The target is an HTH cro/C1-type domain-containing protein from Pseudomonadota.

Target sequence: MSEHKATRNKDRCPSHPGAVIADILDDIDISKTEIASRLDLSRQHLYDLLAGRKPLSPQAAVKVAKALGGSPESWLRMQAAYDAWHATREVDVSHIRPIKAA

Starting antibody Fv, with VH and VL each numbered sequentially: VH: QVQLQQSGPRLVRPSQTLSLTCAISGDSINSALTAWSWIRQSPSRGLEWLGRTFPKFVGFNDYAVSVKSRITVNPDTSRNQFTLQLNSVTPEDTALYYCARSRFLFKEGRGYYFDYWGQGTLVTVSS VL: QSALTQPASVSGSPGQSITISCTGTSSDVERLNYINWYQQHPDKAPKVLLYEVSKRPSGVSSRFSGSKSGNTASLTISGLQAEDQADYHCSSSGLFDPPVFGGGTKLTVL

None of these antibodies was made or assayed, so every structure and binding effect here is a prediction.

The first variant combines VH Phe106→Ile with VL Phe96→Tyr and is predicted to bind far worse than its parent, the starting design. In the parent, VH Phe106 in CDR-H3 rests on target Ile24, while VL Phe96 in CDR-L3 meets target Val20, Trp75 and Met78. Removing one ring and adding a hydroxyl to the other may suit these greasy helical surfaces poorly, but the variant cannot be placed reliably, and neither replacement can be singled out.

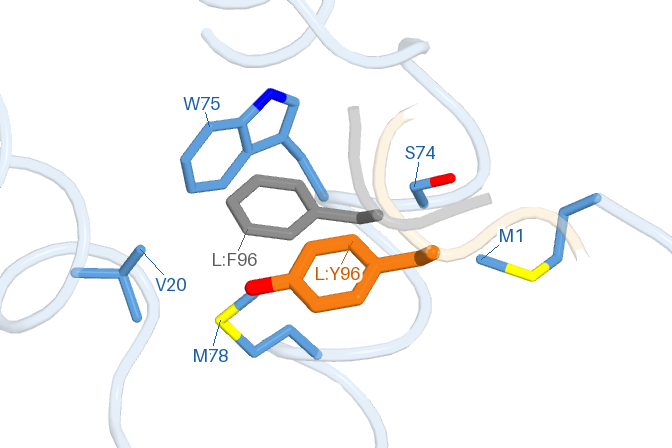
VL Phe96→Tyr, with the old side chain in gray, the new one in orange, and target residues including Val20, Trp75 and Met78 in blue. These views use one predicted model apiece and draw its polar contacts as dashes; the text goes by what most predictions agree on, which may be fewer bonds.

VH Lys107→Gln is predicted to be neutral, so the parent stays. Either side chain at this CDR-H3 position only grazes target Asp27, which suggests the positive charge contributes little.

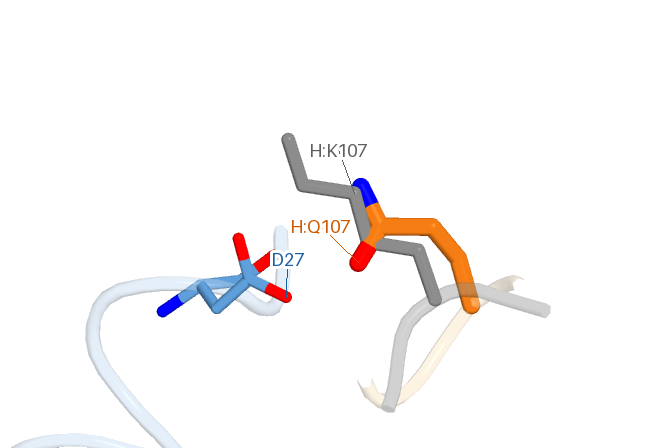
VH Lys107→Gln beside target Asp27.

Pairing VH Arg110→Gln with VL Leu95→Ile scores level with the parent, and neither is kept. Glutamine in CDR-H3 still lies against target Leu68 and Gly69, with its hydrogen bond going to the backbone of target Ala67 instead of Lys66. Isoleucine in CDR-L3 covers target Gly69 and Gly70 just as leucine does.

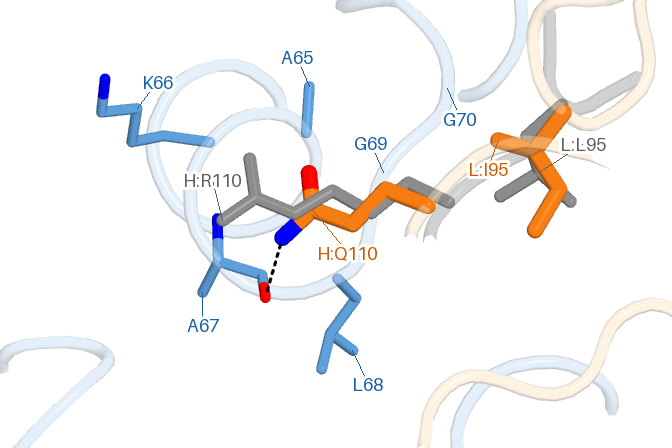
VH Arg110→Gln and VL Leu95→Ile along target Ala65 through Gly70.

With VH Lys56→Tyr, the modelled interaction gets weaker. The CDR-H2 lysine forms a salt bridge with target Asp23, which an uncharged tyrosine cannot reproduce. That is the likely cost, although the variant's own binding geometry is uncertain. Lysine stays.

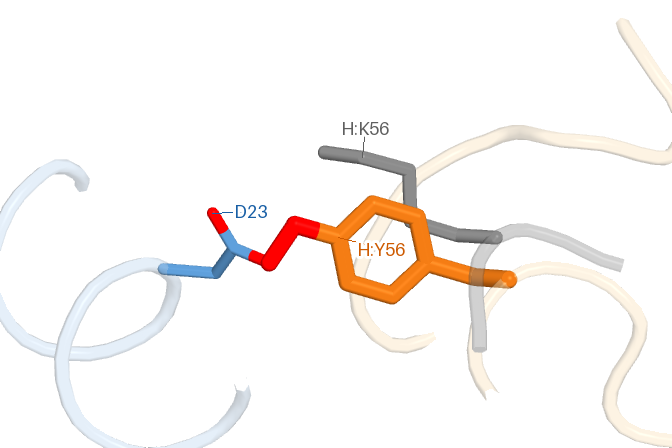
VH Lys56→Tyr near target Asp23.

VH Val58→Tyr leaves predicted binding about the same and is set aside. Valine, also in CDR-H2, sits against the target's Arg12, Cys13 and Pro14, while its backbone hydrogen-bonds to target Ser15. Tyrosine keeps the Arg12 and Ser15 contacts and reaches the backbone of target Asn9. This new hydrogen bond may offset packing lost here and at VH Phe57 and Phe60.

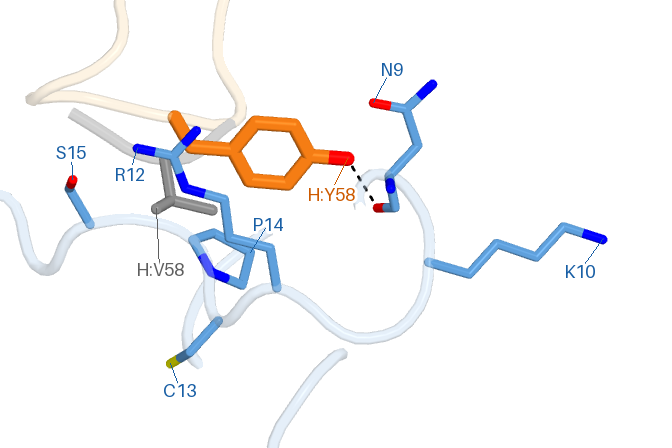
VH Val58→Tyr with target Asn9, Arg12, Cys13, Pro14 and Ser15.

VH Ala32→Lys together with VL Leu95→Thr scores far above the parent, and both are carried forward. Alanine in CDR-H1 hardly reaches target Asp23, whereas lysine lies against both Asp23 and Asp27. Threonine touches target Gly69, and the antibody shifts its position. A long, positive side chain beside an acidic helix is an attractive explanation, though this pair alone cannot assign the credit.

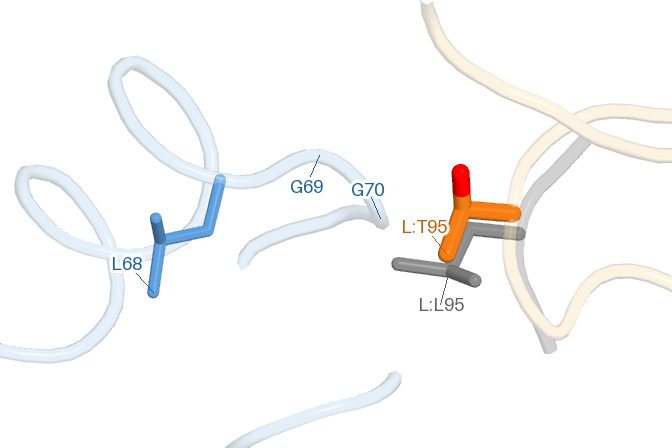
VL Leu95→Thr next to target Leu68, Gly69 and Gly70.

On this new parent, VH Val58→Ser is computed to be neutral and is not adopted. Serine gives up the contacts with target Cys13, Pro14 and Ser15, but stays against Arg12 and hydrogen-bonds to it. This target loop seems to accept more than one way of being held.

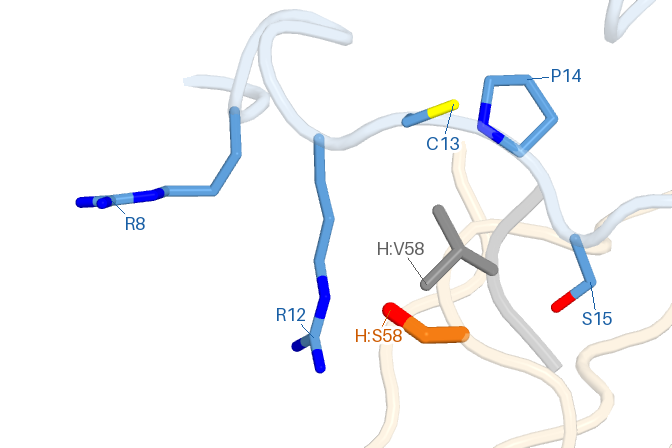
VH Val58→Ser with target Arg8 and Arg12 through Ser15.

The combination of VH Phe106→Met and VL Asp97→Ser is predicted to be deleterious, leaving the parent in place. Methionine still touches target Ile24, but serine in CDR-L3 loses the aspartate's hydrogen bond to target Ser74. The antibody also moves, taking VH Arg110 off target Leu68. Either the loss of a rigid ring or the missing hydrogen bond could be responsible.

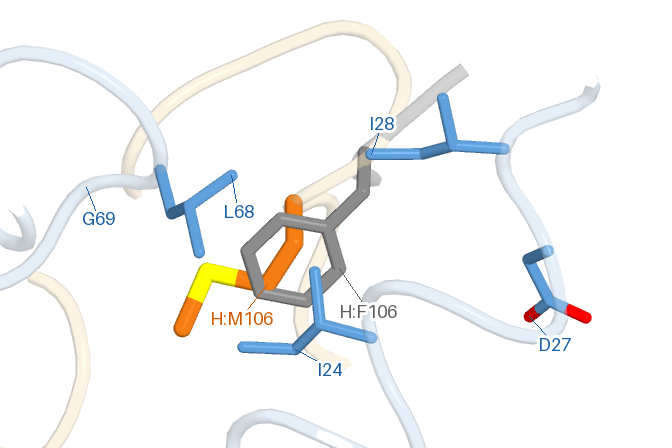
VH Phe106→Met among target Ile24, Ile28 and Leu68.

VH Phe57→Tyr is predicted to bind better and becomes the parent. Phenylalanine in CDR-H2 contacts target Ser15, Ala19, Val20 and Asp23. In an adjusted pose, tyrosine keeps the Val20 and Asp23 packing and adds a hydrogen bond to Asp23. A ring tipped with a hydroxyl plausibly suits this boundary between a hydrophobic patch and a carboxylate.

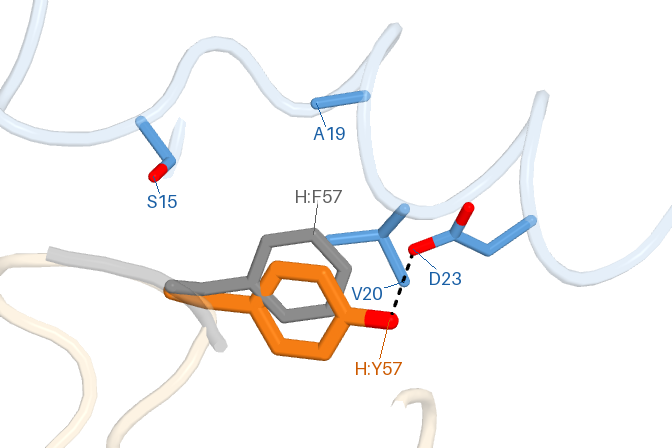
VH Phe57→Tyr with target Ser15, Ala19, Val20 and Asp23.

With VH Leu33→Tyr and VL Thr95→Leu, the modelled interaction gets much weaker, and the pair is dropped. VH Leu33 in CDR-H1 nestles against target Asp23 and Ile24. Tyrosine hydrogen-bonds to their backbones and to target Asp27, while either residue at VL 95 covers target Gly69 and Gly70. However, the antibody shifts, breaking the VH Lys56 salt bridge and a backbone bond between VH Val58 and target Ser15. The new hydrogen bonds apparently fail to repay those losses.

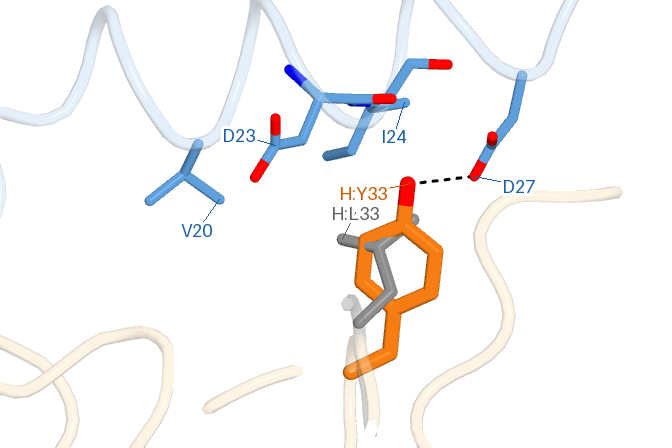
VH Leu33→Tyr facing target Val20, Asp23, Ile24 and Asp27.

VH Arg110→Lys scores about the same as the parent, which is retained. Arginine hydrogen-bonds to the backbone of target Lys66 and Ala67 and touches Gly69, whereas lysine simply lies along target Leu68 and Gly69. Those hydrogen bonds therefore look dispensable.

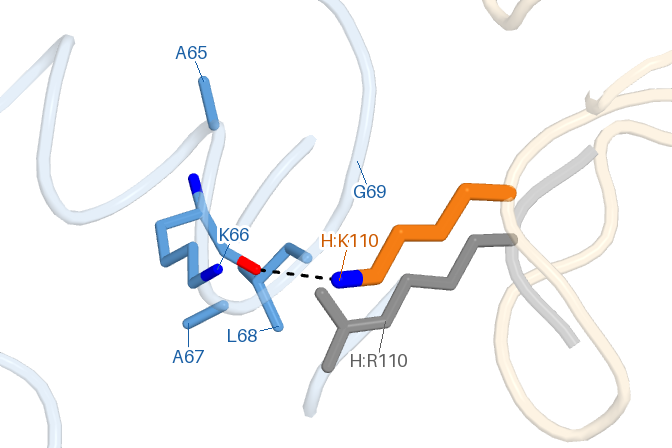
VH Arg110→Lys beside target Ala65 through Gly69.

VH Tyr57→Ser plus VH Lys107→Ser is computed to be strongly unfavorable and is discarded. VH Ser57 makes a backbone hydrogen bond to target Ser15 but lacks the tyrosine's hold on target Val20 and Asp23. As the complex rearranges, VH Lys32 loses its salt bridge to target Asp27, and VH Leu33 leaves target Asp23 and Ile24. VH 107 only brushes Asp27 before and after, so the missing ring is the likelier cause, though it is not tested alone.

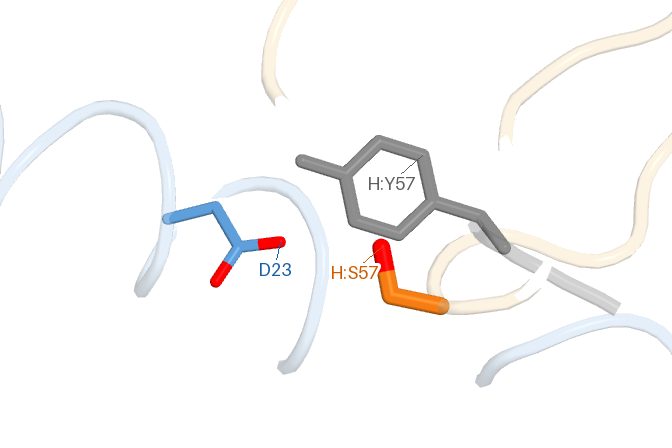
VH Tyr57→Ser near target Asp23, with the parent overlaid on the variant's pose.

The variant carrying VH Leu33→Phe and VH Gly59→Ser scores far below the parent and goes no further. Phenylalanine meets target Asp23 and Ile24 as leucine does, and VH 59 in CDR-H2 makes no lasting target contact in either form. Yet the pose changes, costing the VH Lys56 salt bridge and some packing by VH Phe60 and Phe106. The ring may be too bulky, or CDR-H2 may need glycine's flexibility.

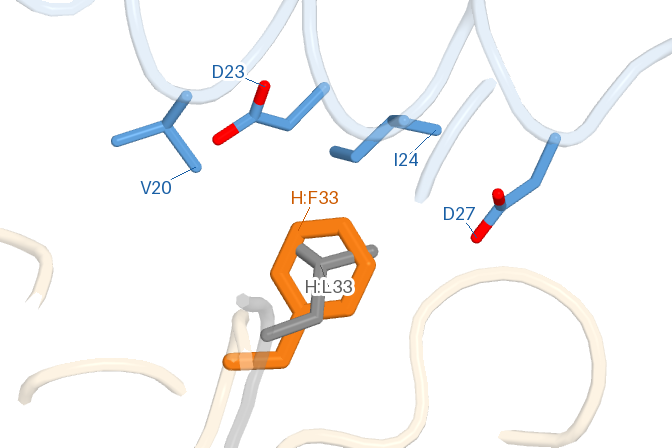
VH Leu33→Phe with target Val20, Asp23, Ile24 and Asp27.

VL Thr95→Leu on its own is predicted to be beneficial and is carried forward. Both residues cover target Gly69 and Gly70, but with leucine the antibody resettles so that VH Phe104 reaches target Ile24 and VH Phe106 reaches target Ile28. The gain may thus come indirectly, through CDR-H3. This result also points to VH Lys32 as the source of the earlier large gain, and to VH Tyr33 as the liability in its pair.

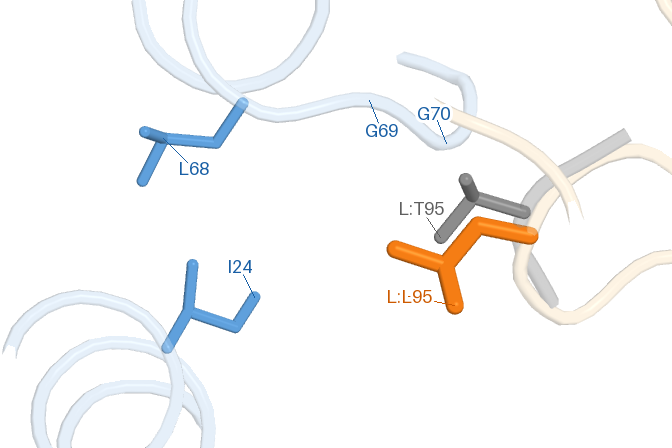
VL Thr95→Leu with target Ile24, Leu68, Gly69 and Gly70.

VH Tyr57→His with VH Phe106→Tyr is predicted to bind much worse, so the parent stands. Histidine keeps a hydrogen bond to target Asp23 and adds one to Ser15. VH Tyr106 retains the packing against target Ile24, Ile28 and Leu68, and its backbone bonds to Asp27. The cost may lie nearby, since in the altered pose VH Val58 loses its contacts with target Cys13 and Ser15. Which replacement drives this is unresolved.

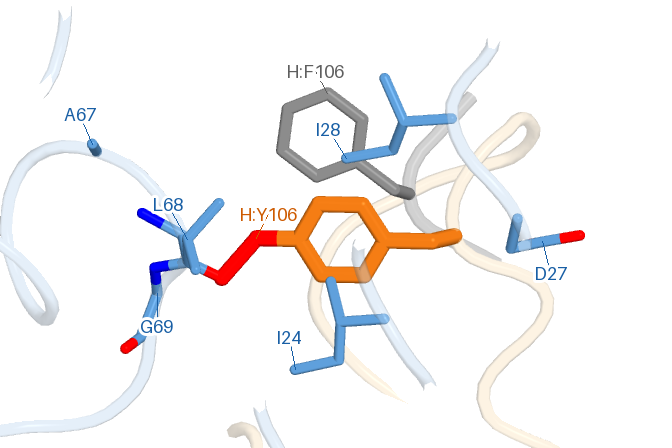
VH Phe106→Tyr among target Ile24, Asp27, Ile28 and Leu68.

VH Val58→Leu is computed to be unfavorable, and valine stays. Leucine preserves the backbone bonds to target Ser15 and the contact with Arg12, but loses Cys13 and Pro14. Tyrosine and serine lose that packing too, yet each adds a hydrogen bond, a possible compensation that leucine's side chain cannot offer.

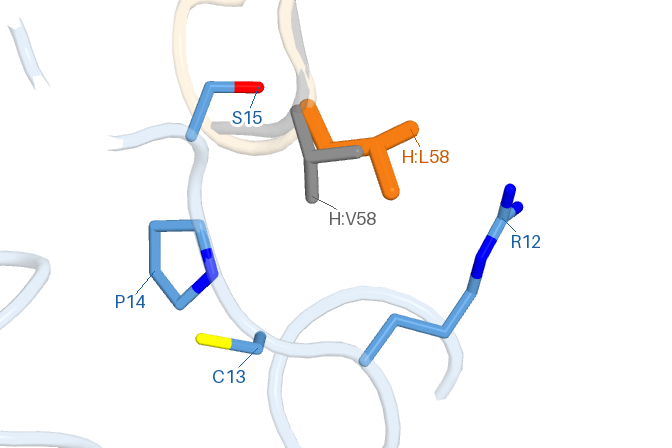
VH Val58→Leu beside target Arg12, Cys13, Pro14 and Ser15.

The best design overall carries VH Ala32→Lys and VH Phe57→Tyr, with VL 95 back at its original leucine. It is predicted to bind far better than the start, and its interface is modelled with confidence.

Final sequence: VH: QVQLQQSGPRLVRPSQTLSLTCAISGDSINSKLTAWSWIRQSPSRGLEWLGRTFPKYVGFNDYAVSVKSRITVNPDTSRNQFTLQLNSVTPEDTALYYCARSRFLFKEGRGYYFDYWGQGTLVTVSS VL: QSALTQPASVSGSPGQSITISCTGTSSDVERLNYINWYQQHPDKAPKVLLYEVSKRPSGVSSRFSGSKSGNTASLTISGLQAEDQADYHCSSSGLFDPPVFGGGTKLTVL

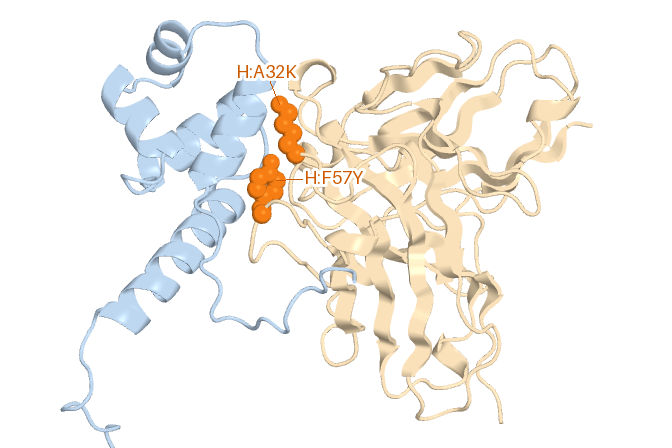
The final complex, with the target in pale blue, the antibody in pale orange, and VH Lys32 and Tyr57 as orange spheres.

Against this target, the predictions favor positive charge facing the acidic helix: VH Lys32 pairs with target Asp26 and Asp27, and VH Lys56 with target Asp23. Beside them, VH 57 is best served by tyrosine, which both covers target Val20 and hydrogen-bonds to Asp23. The preferred design meets the hydrophobic surface with phenylalanines, placing VH Phe104 and Phe106 around target Ile24, and VH Phe60 and VL Phe96 around target Val20 and Met78. Leucine is favored at VH 33 and, over threonine, at VL 95. There is more latitude at VH 107 and 110, and VH 58 accepts valine or a side chain that adds a hydrogen bond.

The predictions argue against tyrosine at VH 56 and leucine at VH 58. On the less direct evidence of paired replacements, they also discourage aromatic rings at VH 33, serine or histidine at VH 57, and replacing VH Phe106 or VL Phe96. Extra hydrogen bonds look like a poor trade when they come with a shift that breaks the salt bridges to the target's acidic helix.